Student: How does an antibody grip a surface where greasy aromatic and aliphatic side chains lie among charged groups and polar loops? The target is a lumazine-binding protein from Flavobacterium.

Its sequence: MEQHEKIRNAVTEFIKAGDNSDTEKLSGILHPNFKNTQHGFFENKGVVIFDKQEYIALVAAKTFGGNPRTLEIVQLDHVGSIAMVKALLKSSKLSFTSFISLVMDENNEWTVIGNFPHITTVS

The starting antibody Fv: VH: EVQLLESGGGLVQPGGSLRLSCAASGFTLDDAAMSWVRQAPGKGLEWVSTIGGPLDNTYDAESVKGRFTISRDNSKNTLYLQMNSLRAEDTAVYYCAKIRFTTPRGKLSGYFDPWGQGTLVTVSS VL: QSALTQPRSVSGSPGQSVTISCTGTRSDIGDTNYISWYQQHPGKAPKVIIYDNSKRPSGVPDRFSGSKSGNTASLTISGLQAEDEADYYCSAYTLTQFLFGGGTKVTVL

Co-folded model of the target and the binder:
Amino acid sequence: MEQHEKIRNAVTEFIKAGDNSDTEKLSGILHPNFKNTQHGFFENKGVVIFDKQEYIALVAAKTFGGNPRTLEIVQLDHVGSIAMVKALLKSSKLSFTSFISLVMDENNEWTVIGNFPHITTVS
Amino acid sequence: EVQLLESGGGLVQPGGSLRLSCAASGFTLDDAAMSWVRQAPGKGLEWVSTIGGPLDNTYDAESVKGRFTISRDNSKNTLYLQMNSLRAEDTAVYYCAKIRFTTPRGKLSGYFDPWGQGTLVTVSS
Amino acid sequence: QSALTQPRSVSGSPGQSVTISCTGTRSDIGDTNYISWYQQHPGKAPKVIIYDNSKRPSGVPDRFSGSKSGNTASLTISGLQAEDEADYYCSAYTLTQFLFGGGTKVTVL
Repeated sequence: MEQHEKIRNAVTEFIKAGDNSDTEKLSGILHPNFKNTQHGFFENKGVVIFDKQEYIALVAAKTFGGNPRTLEIVQLDHVGSIAMVKALLKSSKLSFTSFISLVMDENNEWTVIGNFPHITTVS
Repeated sequence: EVQLLESGGGLVQPGGSLRLSCAASGFTLDDAAMSWVRQAPGKGLEWVSTIGGPLDNTYDAESVKGRFTISRDNSKNTLYLQMNSLRAEDTAVYYCAKIRFTTPRGKLSGYFDPWGQGTLVTVSS
Repeated sequence: QSALTQPRSVSGSPGQSVTISCTGTRSDIGDTNYISWYQQHPGKAPKVIIYDNSKRPSGVPDRFSGSKSGNTASLTISGLQAEDEADYYCSAYTLTQFLFGGGTKVTVL
């Protein structure tokens, strides 16, 4: 229960930092080994993986984030020092179904270590 | 066949403005990443600006940031470069180019294919 | 100044091989960044001849080959022909921008 609230707060801060282009806050939330894995990027249909530095650069450039999104956490699975969250996000133009993985670090803080979005356009 | 045709180049005074156009055929700009790349007379290639994705995300070279704006009109299948506060060092042939992305080993790679034939912009009093 | 360093010129006789180097910093051309090469004849637009370090687009002869090791990429033209006389540029995609080398003039003797 207490850990579930901390996990929800970490996911919320991750999404808000991206939406607000707050790259400094984002850097503090992301685990050093963070990966964003997605199917497609622009016209390319292949699997693409961005590491922490690449993801932050894309947020800074407003390629990712920079627009407010609604967030609904629809599943949260927690086992020990790991967690997985399924989130639904929606902006004015994009809809996301995202799997977000978290790990507890050596300071007992939850960090986001993975983001795996499925992205569609809102028609 | 994918083709790109630039227009709108010409002579302009320093501090002036000019809008370049790039008409695309053989594909829809909606799904494409597009760039402007320039080449000063007798010099090498220099990337200027990129637009891509359904949100029209843009990236600009530091040398033009705040002065140049890349945009597109998908109803006309046309890419634009609005150039303001022009300087002598902006004198160049301006190419429109389509970006192709690949994901070798999951890493994003990009290259230009095809290119237009270019349009000359001369900034001189 | 160009972010990527190329020799200003190279030359070779017909049938020989020439190699053009392209060198940059680890952040610009290192292990995670892929290189493309462009050929430009006088008065013409550039044309891609190598992408993803070593791959050729359809229609590009196999005498053009590319490789990358460390922070240096190489373009090799074997069986040099008169029409290979052109300027050649390397380029790196660094996610938020594209970088170009200064260009290399290939002369066929």

Tutor: It has to cover nonpolar patches while finding partners for the polar groups it takes away from water. The structures here are computed, so every effect on binding is a prediction and not a measurement. HC and LC mark the antibody's heavy and light chains, and numbering is sequential along each chain.

Student: Characterise the effect of HC Ile99Glu/HC Lys107Arg/LC Leu95Phe on binding.

Tutor: Very unfavourable: predicted binding suffers badly. In the starting design, HC Ile99 grazes target Glu43, HC Lys107 forms salt bridges with target Asp51 and Glu54, and LC Leu95 rests against target Phe50, Glu54 and Leu58. The mutant has no reliable pose. A new acid near target Glu43 might be repelled, but no single swap can be blamed. The starting design remains the current lead.

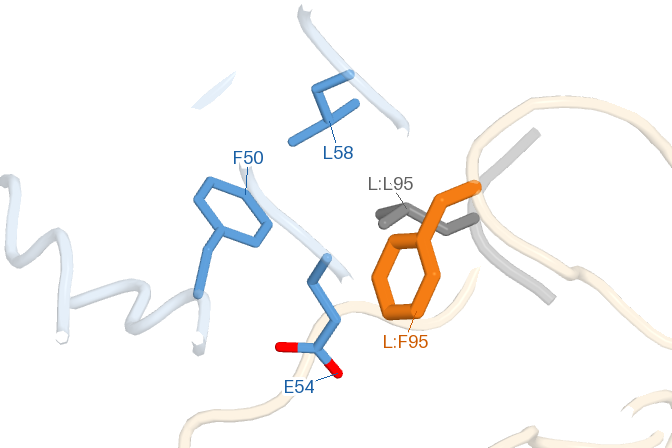
LC Leu95Phe is shown with target Phe50, Glu54 and Leu58, with the old side chain gray, the new one orange and target residues blue. Here and below, any dashes link polar atoms that lie close in one sampled model; the text counts only contacts that most of the models share.

Student: What happens if we go with HC Ile99Val?

Tutor: Nothing really; predicted binding is roughly unchanged. Either side chain only brushes target Glu43, so the extra carbon of isoleucine probably contributes little. Elsewhere, HC Pro54 loses contact with target Thr121. The swap is not kept.

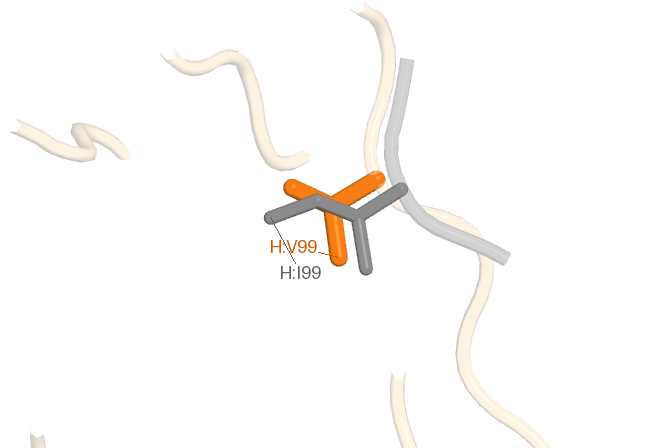
HC Ile99Val is shown with no target residue near enough to draw.

Student: Is the interaction likely to be reinforced by LC Leu95Gln?

Tutor: No, it is predicted to be severely undermined. This CDR-L3 leucine lies against target Phe50, Glu54 and Leu58, and with glutamine the antibody cannot be placed with confidence. A polar amide plausibly pays to shed its water and gains little from such a largely greasy patch.

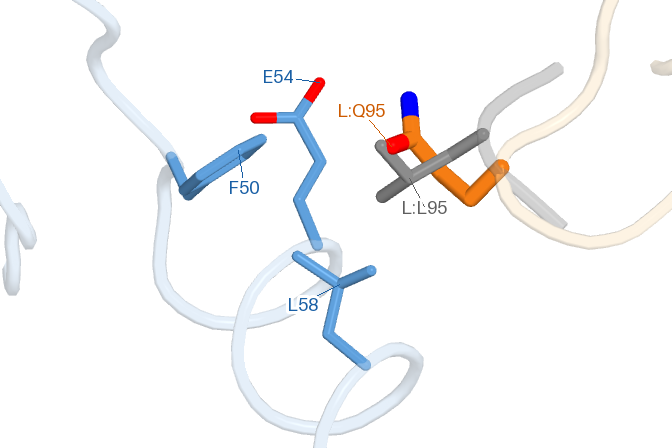
LC Leu95Gln is shown beside target Phe50, Glu54 and Leu58.

Student: How would you characterise HC Phe101Leu/Thr103Val/Leu108Tyr?

Tutor: Strongly unfavourable: modelled binding is far weaker. In the current lead's CDR-H3, HC Phe101 meets target Phe42 and Asn44, HC Thr103 meets target Val48, and HC Leu108 nestles among target Phe41, Val48 and Phe50. The swaps respectively remove a ring, remove a hydroxyl and add bulk. Without a trustworthy pose, the contacts cannot say which matters.

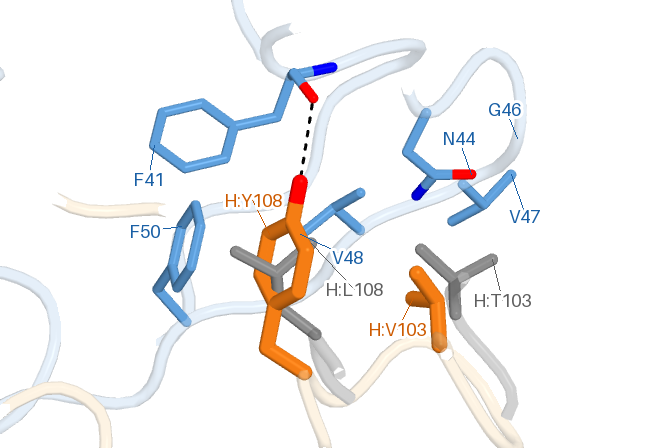
HC Leu108Tyr and Thr103Val are shown with target Phe41, Asn44, Gly46, Val47, Val48 and Phe50.

Student: What happens to binding with HC Asn57Val?

Tutor: It is expected to stay about the same. This CDR-H2 asparagine hydrogen-bonds to the backbone of target Lys62, whereas valine leans on target Thr63. Trading the polar contact for packing seems to break even, and the current lead stands.

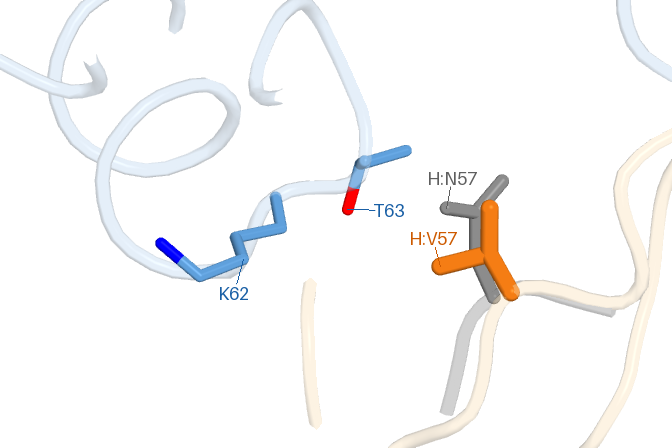
HC Asn57Val is shown beside target Lys62 and Thr63.

Student: Is HC Arg100Tyr/Thr103Leu/Leu108Trp likely to reinforce the interaction?

Tutor: No, the prediction is that it greatly undermines it. HC Arg100 only skims target Glu43, while HC Thr103 and Leu108 share target Val48. Enlarging both of the latter could crowd the loop, but the mutant's placement is too uncertain to show that.

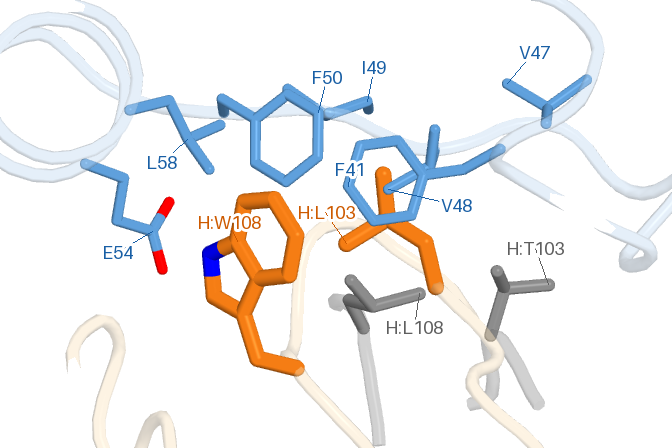
HC Leu108Trp and Thr103Leu are overlaid on the earlier design's pose, with target Phe41, Val47, Val48, Ile49, Phe50, Glu54 and Leu58.

Student: Characterise the effect of LC Leu95Asn.

Tutor: Unfavourable: computed binding suffers. Leucine's fit against target Phe50, Glu54 and Leu58 gives way to no dependable pose. Both a shorter and a longer amide do worse than leucine, which suggests that this position needs nonpolar surface.

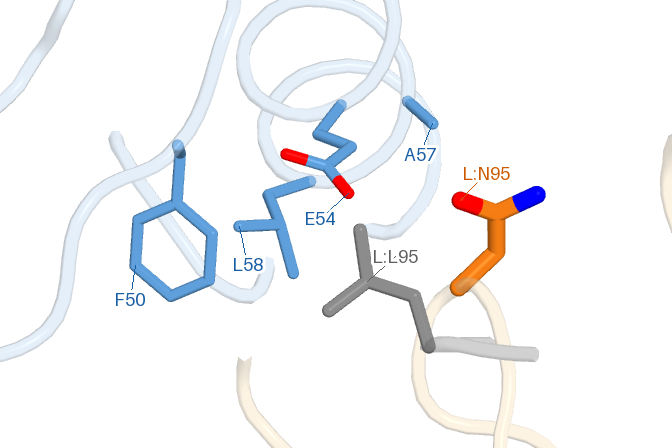
LC Leu95Asn is shown with target Phe50, Glu54, Ala57 and Leu58.

Student: What happens if we go with HC Gly106Tyr?

Tutor: Predicted binding improves, and this mutant becomes the current lead. The CDR-H3 glycine makes a backbone-to-backbone hydrogen bond with target Ile49. Tyrosine keeps it and lays its side chain over Val47 and Ile49 on that target strand. Covering those greasy residues probably explains the gain.

Other contacts shift too. HC Pro54 leaves target Thr121 for Leu94 and gains a backbone hydrogen bond to target Lys93, and HC Phe101 reaches target Phe41. Meanwhile HC Leu55 loses target Leu94, and LC Leu95 loses target Phe50.

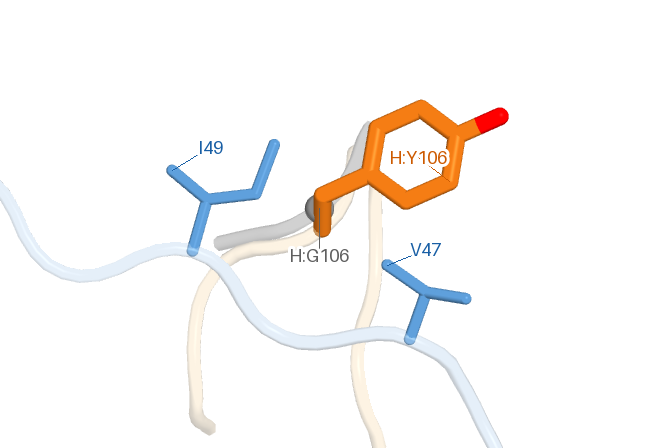
HC Gly106Tyr is shown beside target Val47 and Ile49.

Student: Is the interaction likely to be reinforced by HC Leu108Trp alone?

Tutor: No, it is expected to be undermined. In the current lead, this leucine touches target Phe41 and Phe50. Tryptophan adds target Phe42, Asn44 and Val48, but HC Phe101 loses target Phe41 and HC Thr103 loses target Val47. The big ring seems to displace its neighbours, so touching more of the target need not mean fitting better.

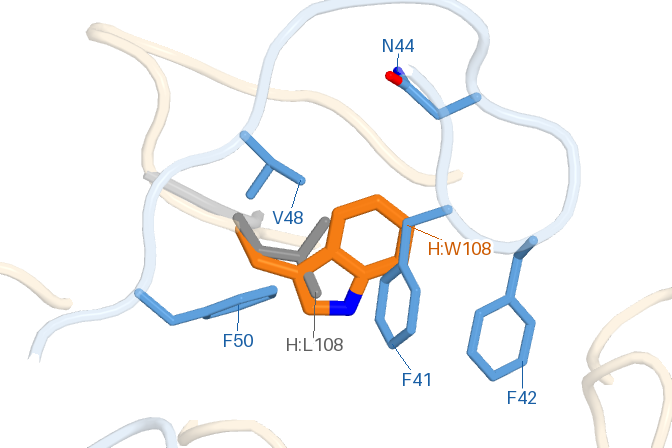
HC Leu108Trp is shown with target Phe41, Phe42, Asn44, Val48 and Phe50.

Student: Characterise what HC Gly53Arg does to binding.

Tutor: It is unfavourable: modelled binding weakens. This CDR-H2 glycine hardly reaches target Phe42. Arginine presses against that ring, but HC Pro54 loses its hydrogen bond to target Lys93, HC Tyr59 its packing with target Thr63, and LC Thr96 its contact with target Ala61. Making room for the long side chain may shift the antibody.

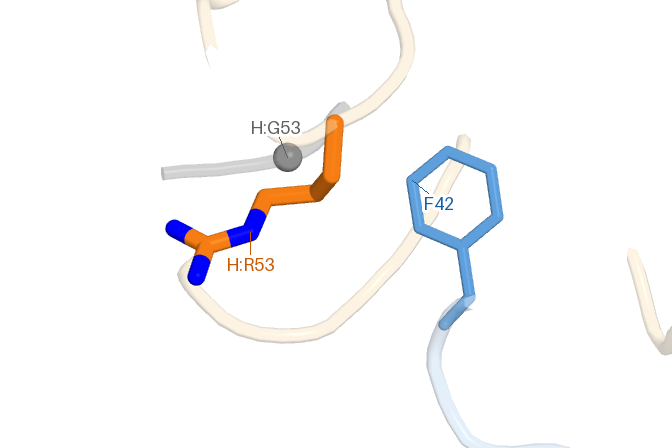
HC Gly53Arg is shown beside target Phe42.

Student: What happens with HC Thr103Ser?

Tutor: Binding is predicted to improve, making this the current lead. Threonine sits against target Val47 and Val48. Serine instead hydrogen-bonds to target Asn44 and the backbone of target Val47, while the HC Phe101 backbone gives up its bond to target Asn44. Dropping the methyl group may free the hydroxyl to face polar partners.

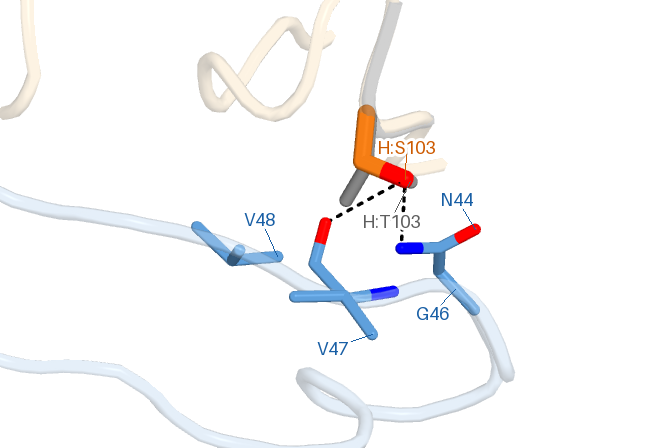
HC Thr103Ser is shown with target Asn44, Gly46, Val47 and Val48.

Student: Is HC Ala32Leu likely to reinforce the interaction?

Tutor: No, the modelled interaction is left much as it is. This CDR-H1 alanine grazes target Phe42, and leucine still only brushes target Phe42 and Glu43. The added bulk apparently buries little, and the swap is not carried forward.

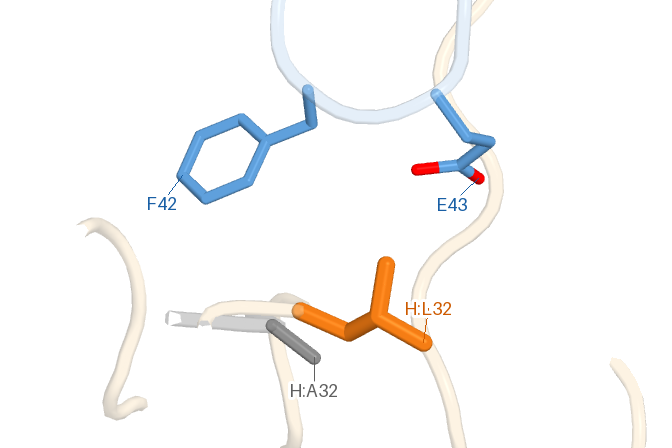
HC Ala32Leu is shown beside target Phe42 and Glu43.

Student: Characterise the effect of HC Leu55Glu/Ile99Val/Leu108Val.

Tutor: Favourable: predicted binding improves, and all three swaps enter the current lead. In CDR-H2, HC Leu55 lies against target Asn67 and Lys93. Glutamate keeps those contacts, adds target Leu94, and hydrogen-bonds to target Asn67 and Ser91. HC Val99 still just skims target Glu43, and HC Val108 retains leucine's contacts with target Phe41, Val48 and Phe50.

Elsewhere, HC Asn57 gains a hydrogen bond to target Asn67 and LC Thr96 meets target Ala57, while hydrogen bonds from HC Tyr59 to target Thr63 and from HC Ser103 to target Val47 disappear. The glutamate is a tempting explanation, but the credit belongs to the set.

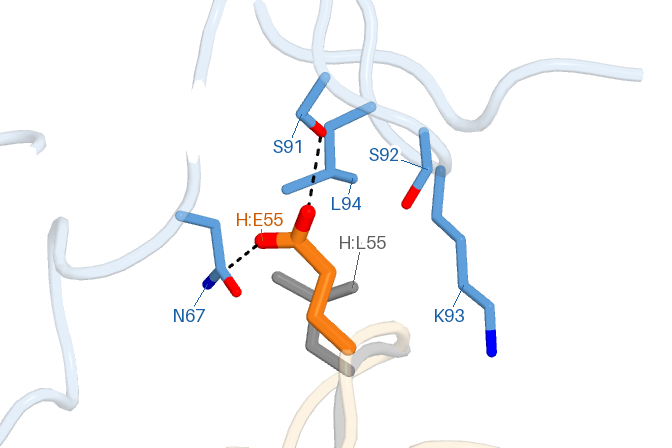
HC Leu55Glu is shown with target Asn67, Ser91, Ser92, Lys93 and Leu94.

Student: What happens if we go with HC Glu55Asp?

Tutor: Computed binding gets weaker, so glutamate stays. Aspartate still touches target Asn67, but loses the hydrogen bonds to target Asn67 and Ser91 and the packing with target Lys93 and Leu94. It has the same charge and is one methylene shorter, so reach appears to matter.

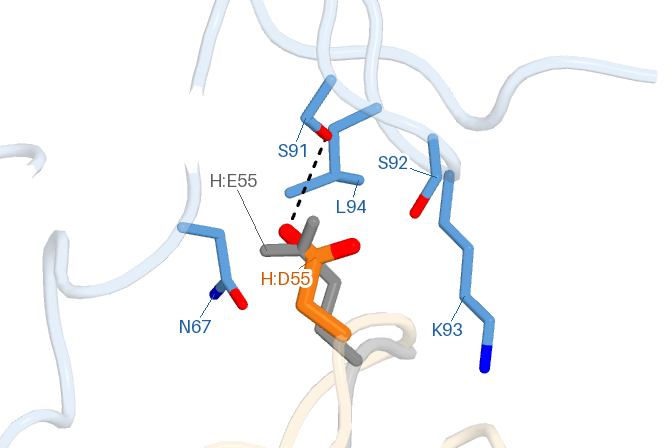
HC Glu55Asp is shown with target Asn67, Ser91, Ser92, Lys93 and Leu94.

Student: Is the interaction likely to be reinforced by HC Phe101Trp?

Tutor: No, it is predicted to be undermined, and phenylalanine stays. Both rings contact target Phe41 and Phe42, but tryptophan lacks the backbone hydrogen bond that phenylalanine now makes to target Glu43. The larger ring may nudge the loop out of position. A new bond from HC Asn57 to the backbone of target Thr63 apparently does not compensate.

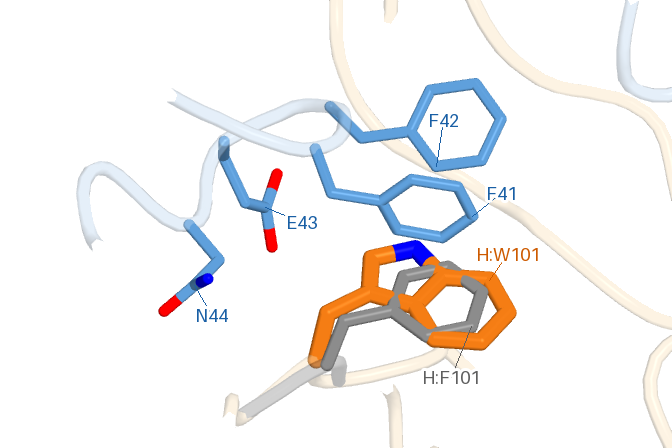
HC Phe101Trp is shown with target Phe41, Phe42, Glu43 and Asn44.

Student: Which design comes out best overall?

Tutor: The one carrying HC Leu55Glu/Ile99Val/Thr103Ser/Gly106Tyr/Leu108Val. Its predicted binding is far better than that of the start, and its interface is modelled with confidence.

Its sequence: VH: EVQLLESGGGLVQPGGSLRLSCAASGFTLDDAAMSWVRQAPGKGLEWVSTIGGPEDNTYDAESVKGRFTISRDNSKNTLYLQMNSLRAEDTAVYYCAKVRFTSPRYKVSGYFDPWGQGTLVTVSS VL: QSALTQPRSVSGSPGQSVTISCTGTRSDIGDTNYISWYQQHPGKAPKVIIYDNSKRPSGVPDRFSGSKSGNTASLTISGLQAEDEADYYCSAYTLTQFLFGGGTKVTVL

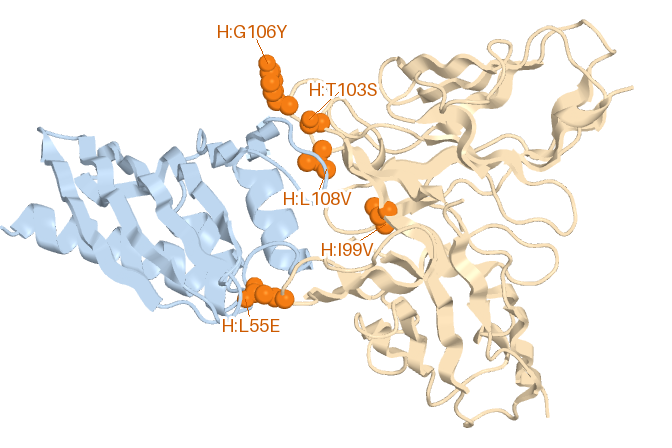
The whole final complex is shown with the target pale blue, the antibody pale orange and side chains that differ from the start as orange spheres.

Student: So what does this target want from a binder?

Tutor: The predictions favour a fitted nonpolar core: phenylalanine at HC 101 against target Phe41 and Phe42, tyrosine at HC 106 over target Val47 and Ile49 with its backbone bond intact, a modest aliphatic residue at HC 108 among target Phe41, Val48 and Phe50, and leucine at LC 95 beside target Leu58.

Around that, they favour polar groups that reach their partners: serine at HC 103 for target Asn44, and glutamate at HC 55 for target Asn67 and Ser91. HC Lys98 and Lys107 pair with target Glu43 and Glu54, though neither is tested alone. HC 32, 57 and 99 tolerate the swaps tried.

They argue against amides at LC 95, the shorter acid at HC 55, arginine at HC 53, and tryptophan at HC 101 or 108, where extra bulk seems to cost existing contacts.